Client: The target is a putative toxin-antitoxin system antitoxin component (TIGR02293 family) from Pseudomonadaceae.

Its sequence is: MFTDIFREDAYRTYRLRLEVILHIPIRASDQDIHDLIEAGFPASIVDKLCDNGIISIEARDLIIPLKTLKTRLMLSQRLTVDESDRLFRVAHITAMAGVLFGDSEKAENWLTKSKFRFSDKSPIAMLSTIQGTRRVEEMLVQVAEGLVF

The starting minibinder is: MSDYELALERIKAQNKEDGIGLTDEEMEKIAKQAIKTKEARKKGSKSKAYKKELKKVKKTVAKIVTKKKDLDAAEEFFLFLLTNVILIP

This is the structural model for those sequences.
Amino acid sequence: MFTDIFREDAYRTYRLRLEVILHIPIRASDQDIHDLIEAGFPASIVDKLCDNGIISIEARDLIIPLKTLKTRLMLSQRLTVDESDRLFRVAHITAMAGVLFGDSEKAENWLTKSKFRFSDKSPIAMLSTIQGTRRVEEMLVQVAEGLVF
Amino acid sequence: MSDYELALERIKAQNKEDGIGLTDEEMEKIAKQAIKTKEARKKGSKSKAYKKELKKVKKTVAKIVTKKKDLDAAEEFFLFLLTNVILIP
Repeated sequence: MFTDIFREDAYRTYRLRLEVILHIPIRASDQDIHDLIEAGFPASIVDKLCDNGIISIEARDLIIPLKTLKTRLMLSQRLTVDESDRLFRVAHITAMAGVLFGDSEKAENWLTKSKFRFSDKSPIAMLSTIQGTRRVEEMLVQVAEGLVF
Repeated sequence: MSDYELALERIKAQNKEDGIGLTDEEMEKIAKQAIKTKEARKKGSKSKAYKKELKKVKKTVAKIVTKKKDLDAAEEFFLFLLTNVILIP
């Protein structure tokens, strides 16, 4: 399904973006990615992504409450599995949108604005669940198809 | 409220928010084309009818909005139309 959405070169660009965001090697298998999420990403990655403007404050707060993030940073702790899974969903959608829009700023603007289709929630807000993430993916594909024509 | 009236209301709000400077006549033209595109999409997201209408509204937006602002604004406005008018159930 995922590879059906992207041409080969677009999928490679998606993986390059995912590597930049989360340091997941381009050659990492789905099993490798699962293992990385289960082990937990370093908490510092969330802080740096937000400071660099790659993810919004809304996305940061969806991944991990700010107070909890500060505690993990002070203690050099990793994210939990659940926090890492939410981080991966955010990174996945951010990378996908970046490829489909061809511009990180346009992608970020689209992802943070509320949508009537999502009952006035932003695409970022929908990433709290796997079902919401699938709806965002579907909408991104539909929008990208409309942009190409 | 009809789909057209909702679309026009959303277009007017976005025009004001982004300071594009569209006239009422321009916004009404865009709304009509966007709703025709939405209706054509009901026949299939890959149909020739949908692709044809989508190209028409894209060209209209590009011409009008680029002249009022710039190409970036035209691309953002077309993205707004897709997201908030054409792709709504």

Consultant: Nothing here is measured in a lab; every structure and outcome is a computed prediction.

Client: The first step mutates the binder with Q14S/K46S/Y50F. What happens?

Consultant: The combination is predicted to weaken binding, so the starting design stays. Originally, binder loop residue K46 forms a salt bridge with target E145, Y50 in helix 3 rests against target F149, and Q14 in helix 1 has no stable contact. The variant cannot be placed reliably on the target. Losing the charge pair may matter, but the three mutations cannot be separated.

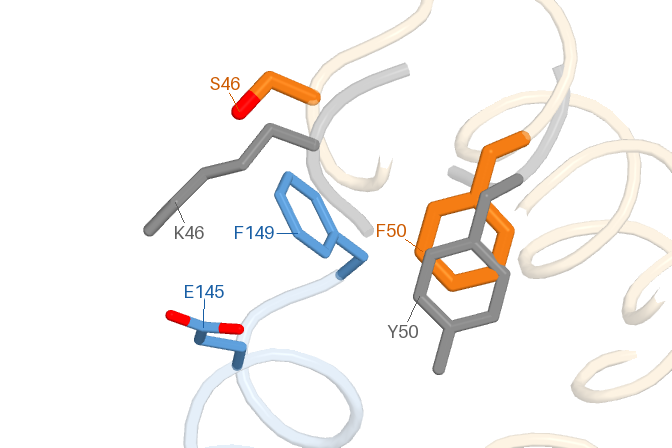
Binder mutations Y50F and K46S with target E145 and F149, showing old side chains in gray, new ones in orange and target residues in blue. These views use one predicted model apiece and draw its polar contacts as dashes; the text follows the consensus of the predictions, so the two can differ.

Client: What about T83D, in the binder's helix 4?

Consultant: It scores above the start and becomes the best design so far. Threonine hydrogen-bonds to target W110 and sits against W110, K115 and M139. Aspartate keeps all of that and adds a salt bridge with target K115. The gain probably comes from placing a negative charge beside that lysine on a side chain short enough to preserve the fit.

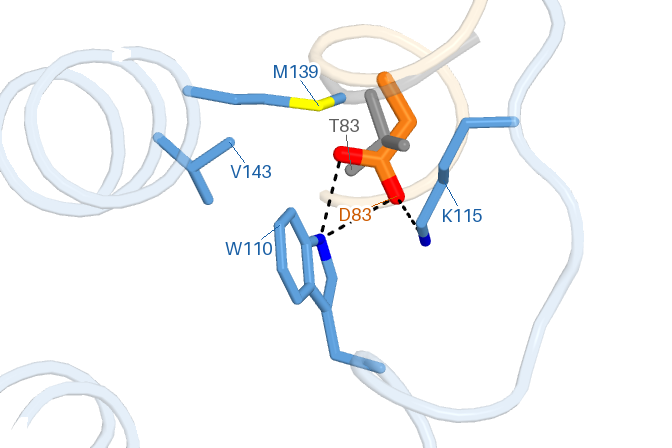
Binder mutation T83D with target W110, K115, M139 and V143.

Client: How does K55L/D83Q compare with that?

Consultant: It underperforms in silico and is dropped. Glutamine still hydrogen-bonds to target W110 and touches M139, but it is neutral and no longer engages K115. In helix 3, binder K55 only grazes target F149, and leucine finds no consistent partner. Elsewhere, binder E75 loses its salt bridge with target K106, and binder L79 its contact with W110. The missing charge at 83 is a plausible cause, though K55L may contribute.

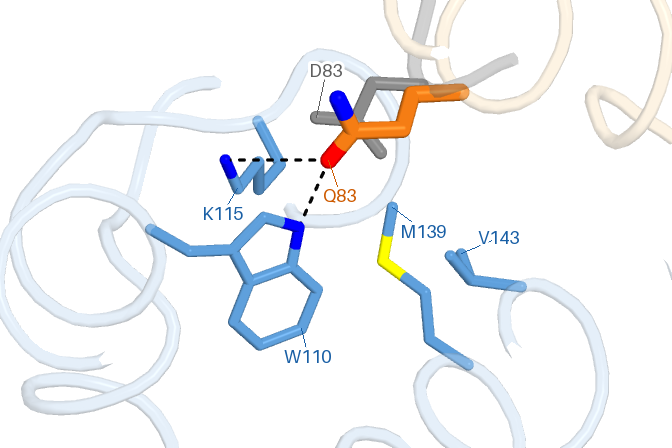
Binder mutation D83Q with target W110, K115, M139 and V143.

Client: And N84M, one position along helix 4?

Consultant: It is computed to be unfavorable, so N84 stays. The asparagine lies against target F116, whereas the methionine variant has no dependable bound arrangement. Methionine often suits an aromatic neighbor, but this spot may have too little room for a longer side chain.

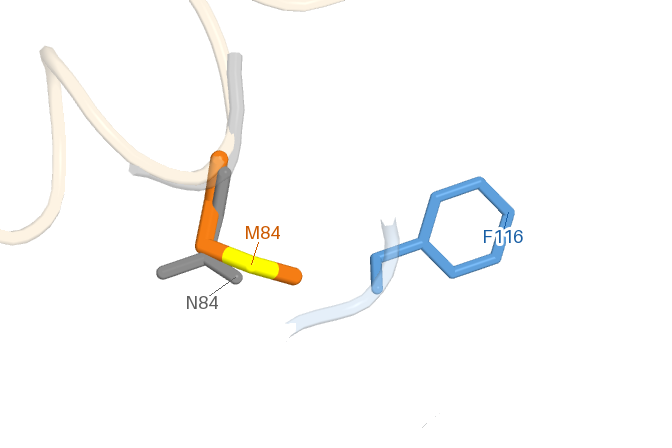
Binder mutation N84M with target F116.

Client: What does K55L/D83V/N84M do?

Consultant: It scores far below the best design so far and is set aside. Its placement is too uncertain to describe new contacts. Valine cannot supply the side-chain hydrogen bond to target W110 or the salt bridge with K115 that binder D83 makes. That loss may compound the cost of N84M beside target F116, while the share of K55L, near target F149, is unknown.

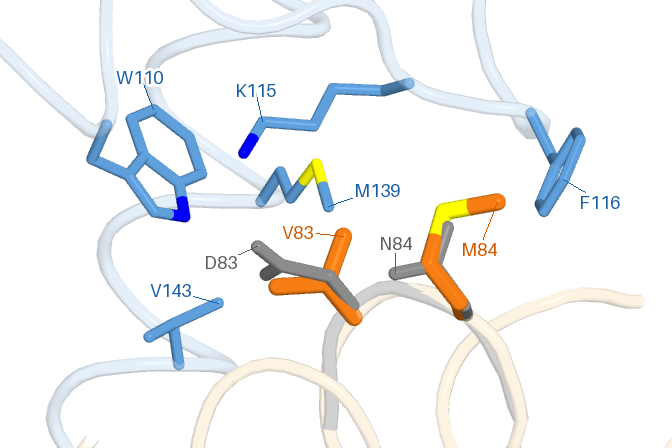
Binder mutations D83V and N84M, laid onto the earlier design's pose, with target W110, K115, F116 and M139.

Client: How about G44K, in a binder loop?

Consultant: It is predicted to diminish binding sharply, and glycine is kept. G44 has no stable target contact and the variant has no trustworthy placement, so contacts do not explain this. Glycine can adopt backbone angles that are difficult for other residues, and the loop may need that freedom.

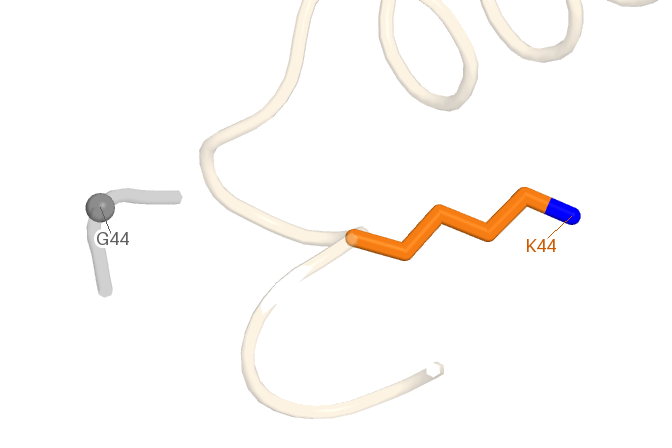
Binder mutation G44K, laid onto the earlier design's pose, with no target residue close enough to draw.

Client: What comes of M1P/K69A/N84S?

Consultant: It is predicted to strengthen binding greatly, and all three mutations carry forward. Binder position 1, at the chain's start, and position 69, in helix 3, make no lasting target contact before or after. Serine at 84 lies against target F116, just as asparagine does. A smaller residue may fit better there, but the contacts do not account for the gain, and no single mutation can take the credit.

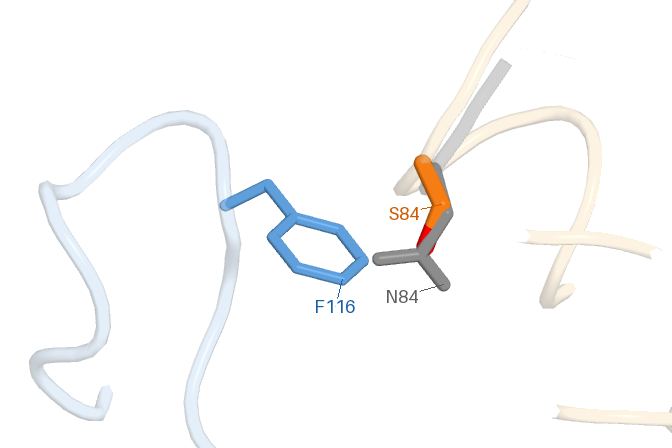
Binder mutation N84S with target F116.

Client: The next step is T37A/V57L, in helices 2 and 3. How does it fare?

Consultant: It outperforms the best design so far in silico and replaces it. Neither position steadily touches the target in either form, but binder loop residue S45 gains a hydrogen bond to target E145. Alanine and leucine generally suit helices better than the beta-branched threonine and valine, so the pair may help indirectly through the binder's own structure.

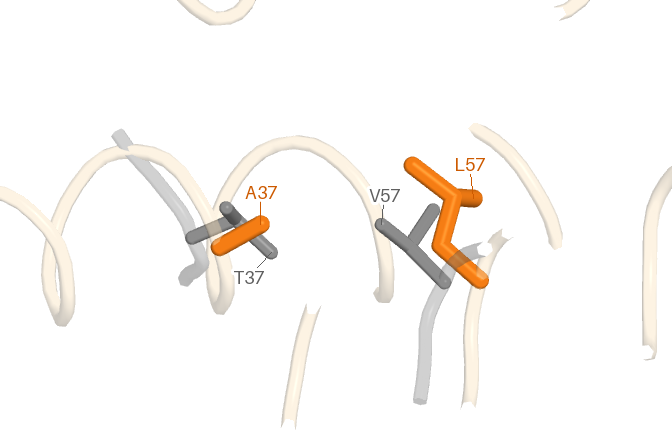
Binder mutations T37A and V57L, with no target residue near enough to show.

Client: What about E76V, in helix 4?

Consultant: It is predicted to weaken binding and is not kept. Binder E76 just brushes target K113, and valine has no regular target contact. Even a loose attraction between glutamate and lysine may be useful, and valine is also a poorer helix former.

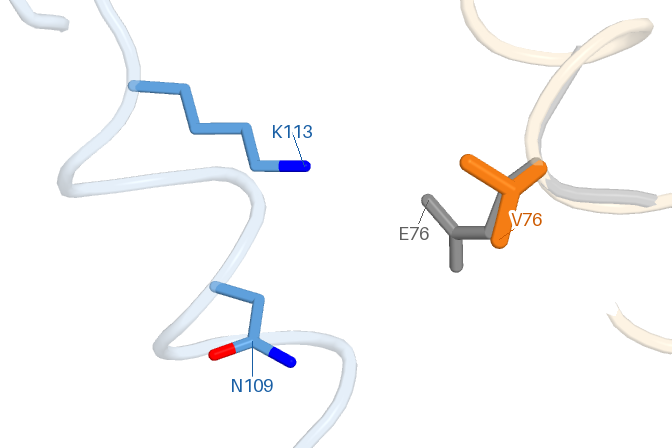
Binder mutation E76V with target N109 and K113.

Client: And R10K, in helix 1?

Consultant: It is computed to be strongly unfavorable, so arginine stays. Both side chains are positive and both lean on target F116, so the contacts leave the size of the drop unexplained. Arginine's flat guanidinium group may sit against an aromatic ring better than the tip of lysine does.

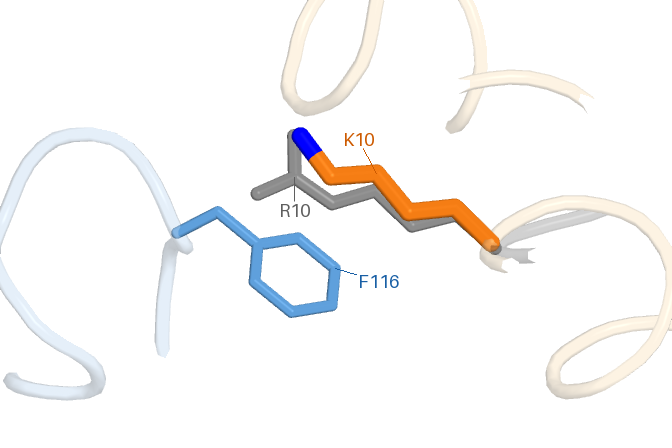
Binder mutation R10K with target F116.

Client: What happens with I11V/D83L?

Consultant: The pair underperforms by a wide margin in silico and is discarded. Binder I11, in helix 1, has no persistent target contact, and the variant's position on the target is uncertain. Leucine resembles aspartate in shape but cannot reproduce its polar bonds to target W110 and K115. That is a likely cost, although an effect of I11V on the fold cannot be excluded.

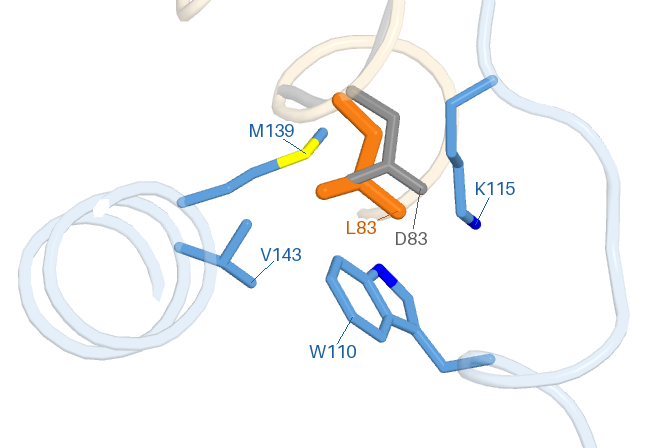
Binder mutation D83L, laid onto the earlier design's pose, with target W110, K115, M139 and V143.

Client: How does the loop mutation S47R do?

Consultant: It scores about level with the best design so far, which stays. Serine has no steady partner on the target, while arginine forms a salt bridge with E145. Binder Y50 also meets target F149, and binder R41 hydrogen-bonds to target Q142. However, R41 comes near the like-charged target R117, and binder S45 loses its hydrogen bond to E145. The gains and losses may cancel.

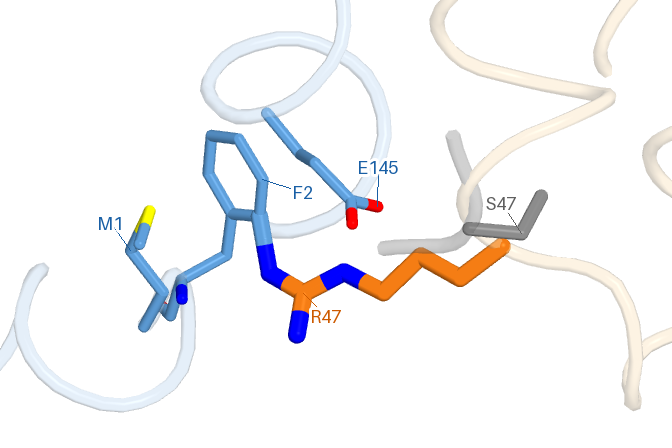
Binder mutation S47R with target M1, F2 and E145.

Client: What is the effect of R10F/L87V/I88R?

Consultant: It is predicted to diminish binding greatly and is dropped. Phenylalanine at 10 still touches target F116. Valine at 87, in helix 4, keeps the backbone hydrogen bond to target R117 and the contact with Q142, but no longer reaches V143. In the following loop, arginine at 88 keeps target F116 but loses R117, perhaps through charge repulsion. Binder S84 also parts from F116. Packing seems to thin across this patch, with no one mutation isolated as the cause.

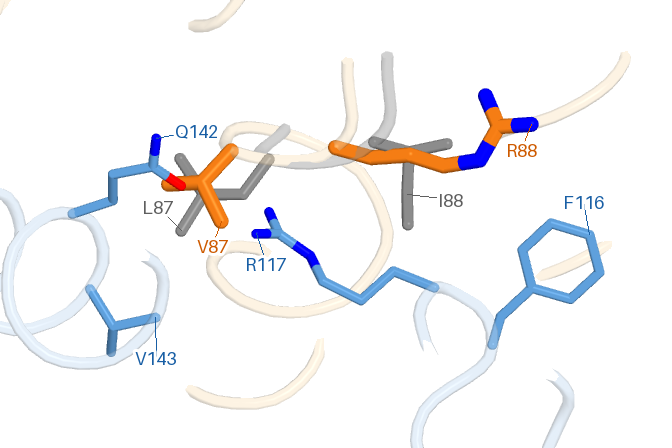
Binder mutations L87V and I88R with target F116, R117, Q142 and V143.

Client: And D70G, in the loop before helix 4?

Consultant: Predicted binding is essentially unchanged, and D70 stays. Neither residue engages the target consistently. Elsewhere, binder Y50 gains contact with target F149 while binder S45 loses its hydrogen bond to target E145, possibly an even trade.

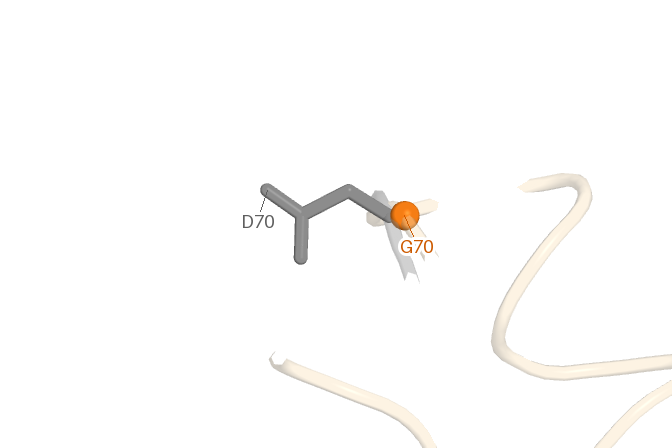
Binder mutation D70G, with no target residue within drawing range.

Client: What about K58L, in helix 3?

Consultant: It scores far below the best design so far, so lysine remains. Both residues lie against target F149, and the contacts offer no explanation. In the starting design, K58 hydrogen-bonds to the backbone of target L147, so its reach or charged tip may matter, but that bond is not seen in the design being mutated here.

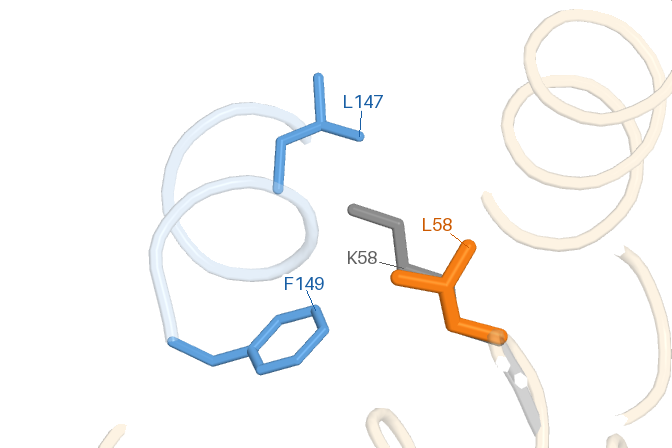
Binder mutation K58L with target L147 and F149.

Client: How does S45P turn out?

Consultant: It is computed to be roughly neutral and is not adopted. The loop serine's hydrogen bond to target E145 gives way to proline resting against the same residue. Together with S47R and D70G, this suggests that the hydrogen bond is replaceable.

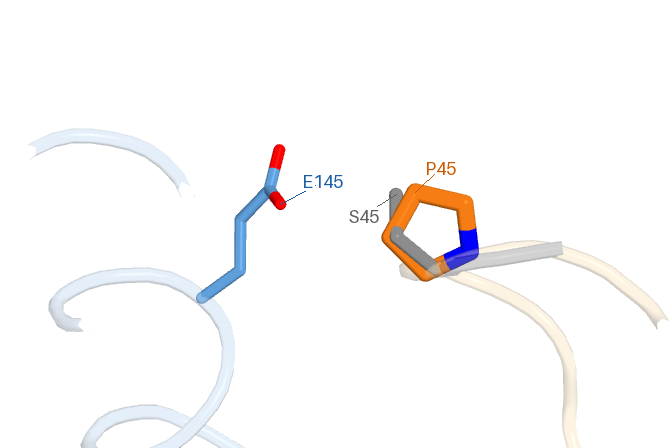
Binder mutation S45P with target E145.

Client: What does D83T/S84E do?

Consultant: It underperforms in silico and is not carried forward. Threonine retains the hydrogen bond to target W110 and the packing with W110, K115 and M139, but loses the salt bridge. At 84, serine's packing against target F116 is replaced by glutamate touching K115 and hydrogen-bonding to the F116 backbone. Binder I88 also loses target R117. Moving the negative charge one position along apparently does not substitute for D83.

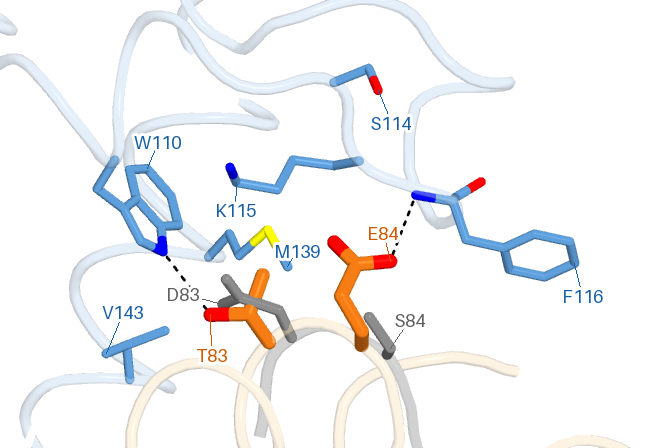
Binder mutations D83T and S84E with target W110, K115, F116 and M139.

Client: Which design is best overall?

Consultant: The one carrying M1P/T37A/V57L/K69A/T83D/N84S. It scores far above the start, and its interface is predicted with confidence.

Its sequence is: PSDYELALERIKAQNKEDGIGLTDEEMEKIAKQAIKAKEARKKGSKSKAYKKELKKLKKTVAKIVTKKADLDAAEEFFLFLLDSVILIP

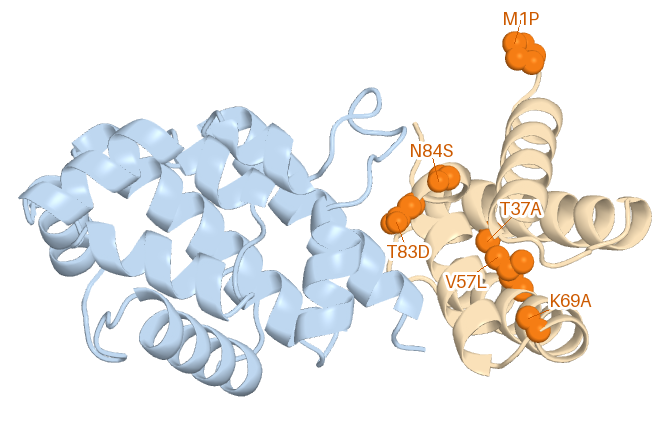
The whole final complex, with the target in pale blue, the binder in pale orange and side chains that differ from the start as orange spheres.

Client: So what does this target want from a binder?

Consultant: The predictions favor an interface built around helix 4, with aspartate at binder position 83 pairing with target K115 and hydrogen-bonding to W110. Hydrophobic binder residues surround it: L79 on target F101 and W110, L87 on target Q142 and V143, and L54, F78 and L82 across target G146, L147 and F149. Binder E75 adds a salt bridge with target K106. The roles of L54, E75, F78, L79 and L82 rest on modelled contacts alone.

Around target F116, the predictions favor arginine at binder position 10, a small residue at 84 and isoleucine at 88, though support for S84, L87 and I88 comes from combined mutations. They also favor keeping binder G44, K58 and E76, and possibly good helix formers away from the interface. They argue against neutral or hydrophobic replacements at 83, longer side chains at 84, and assuming that a more hydrophobic residue will help simply because a target aromatic ring is nearby.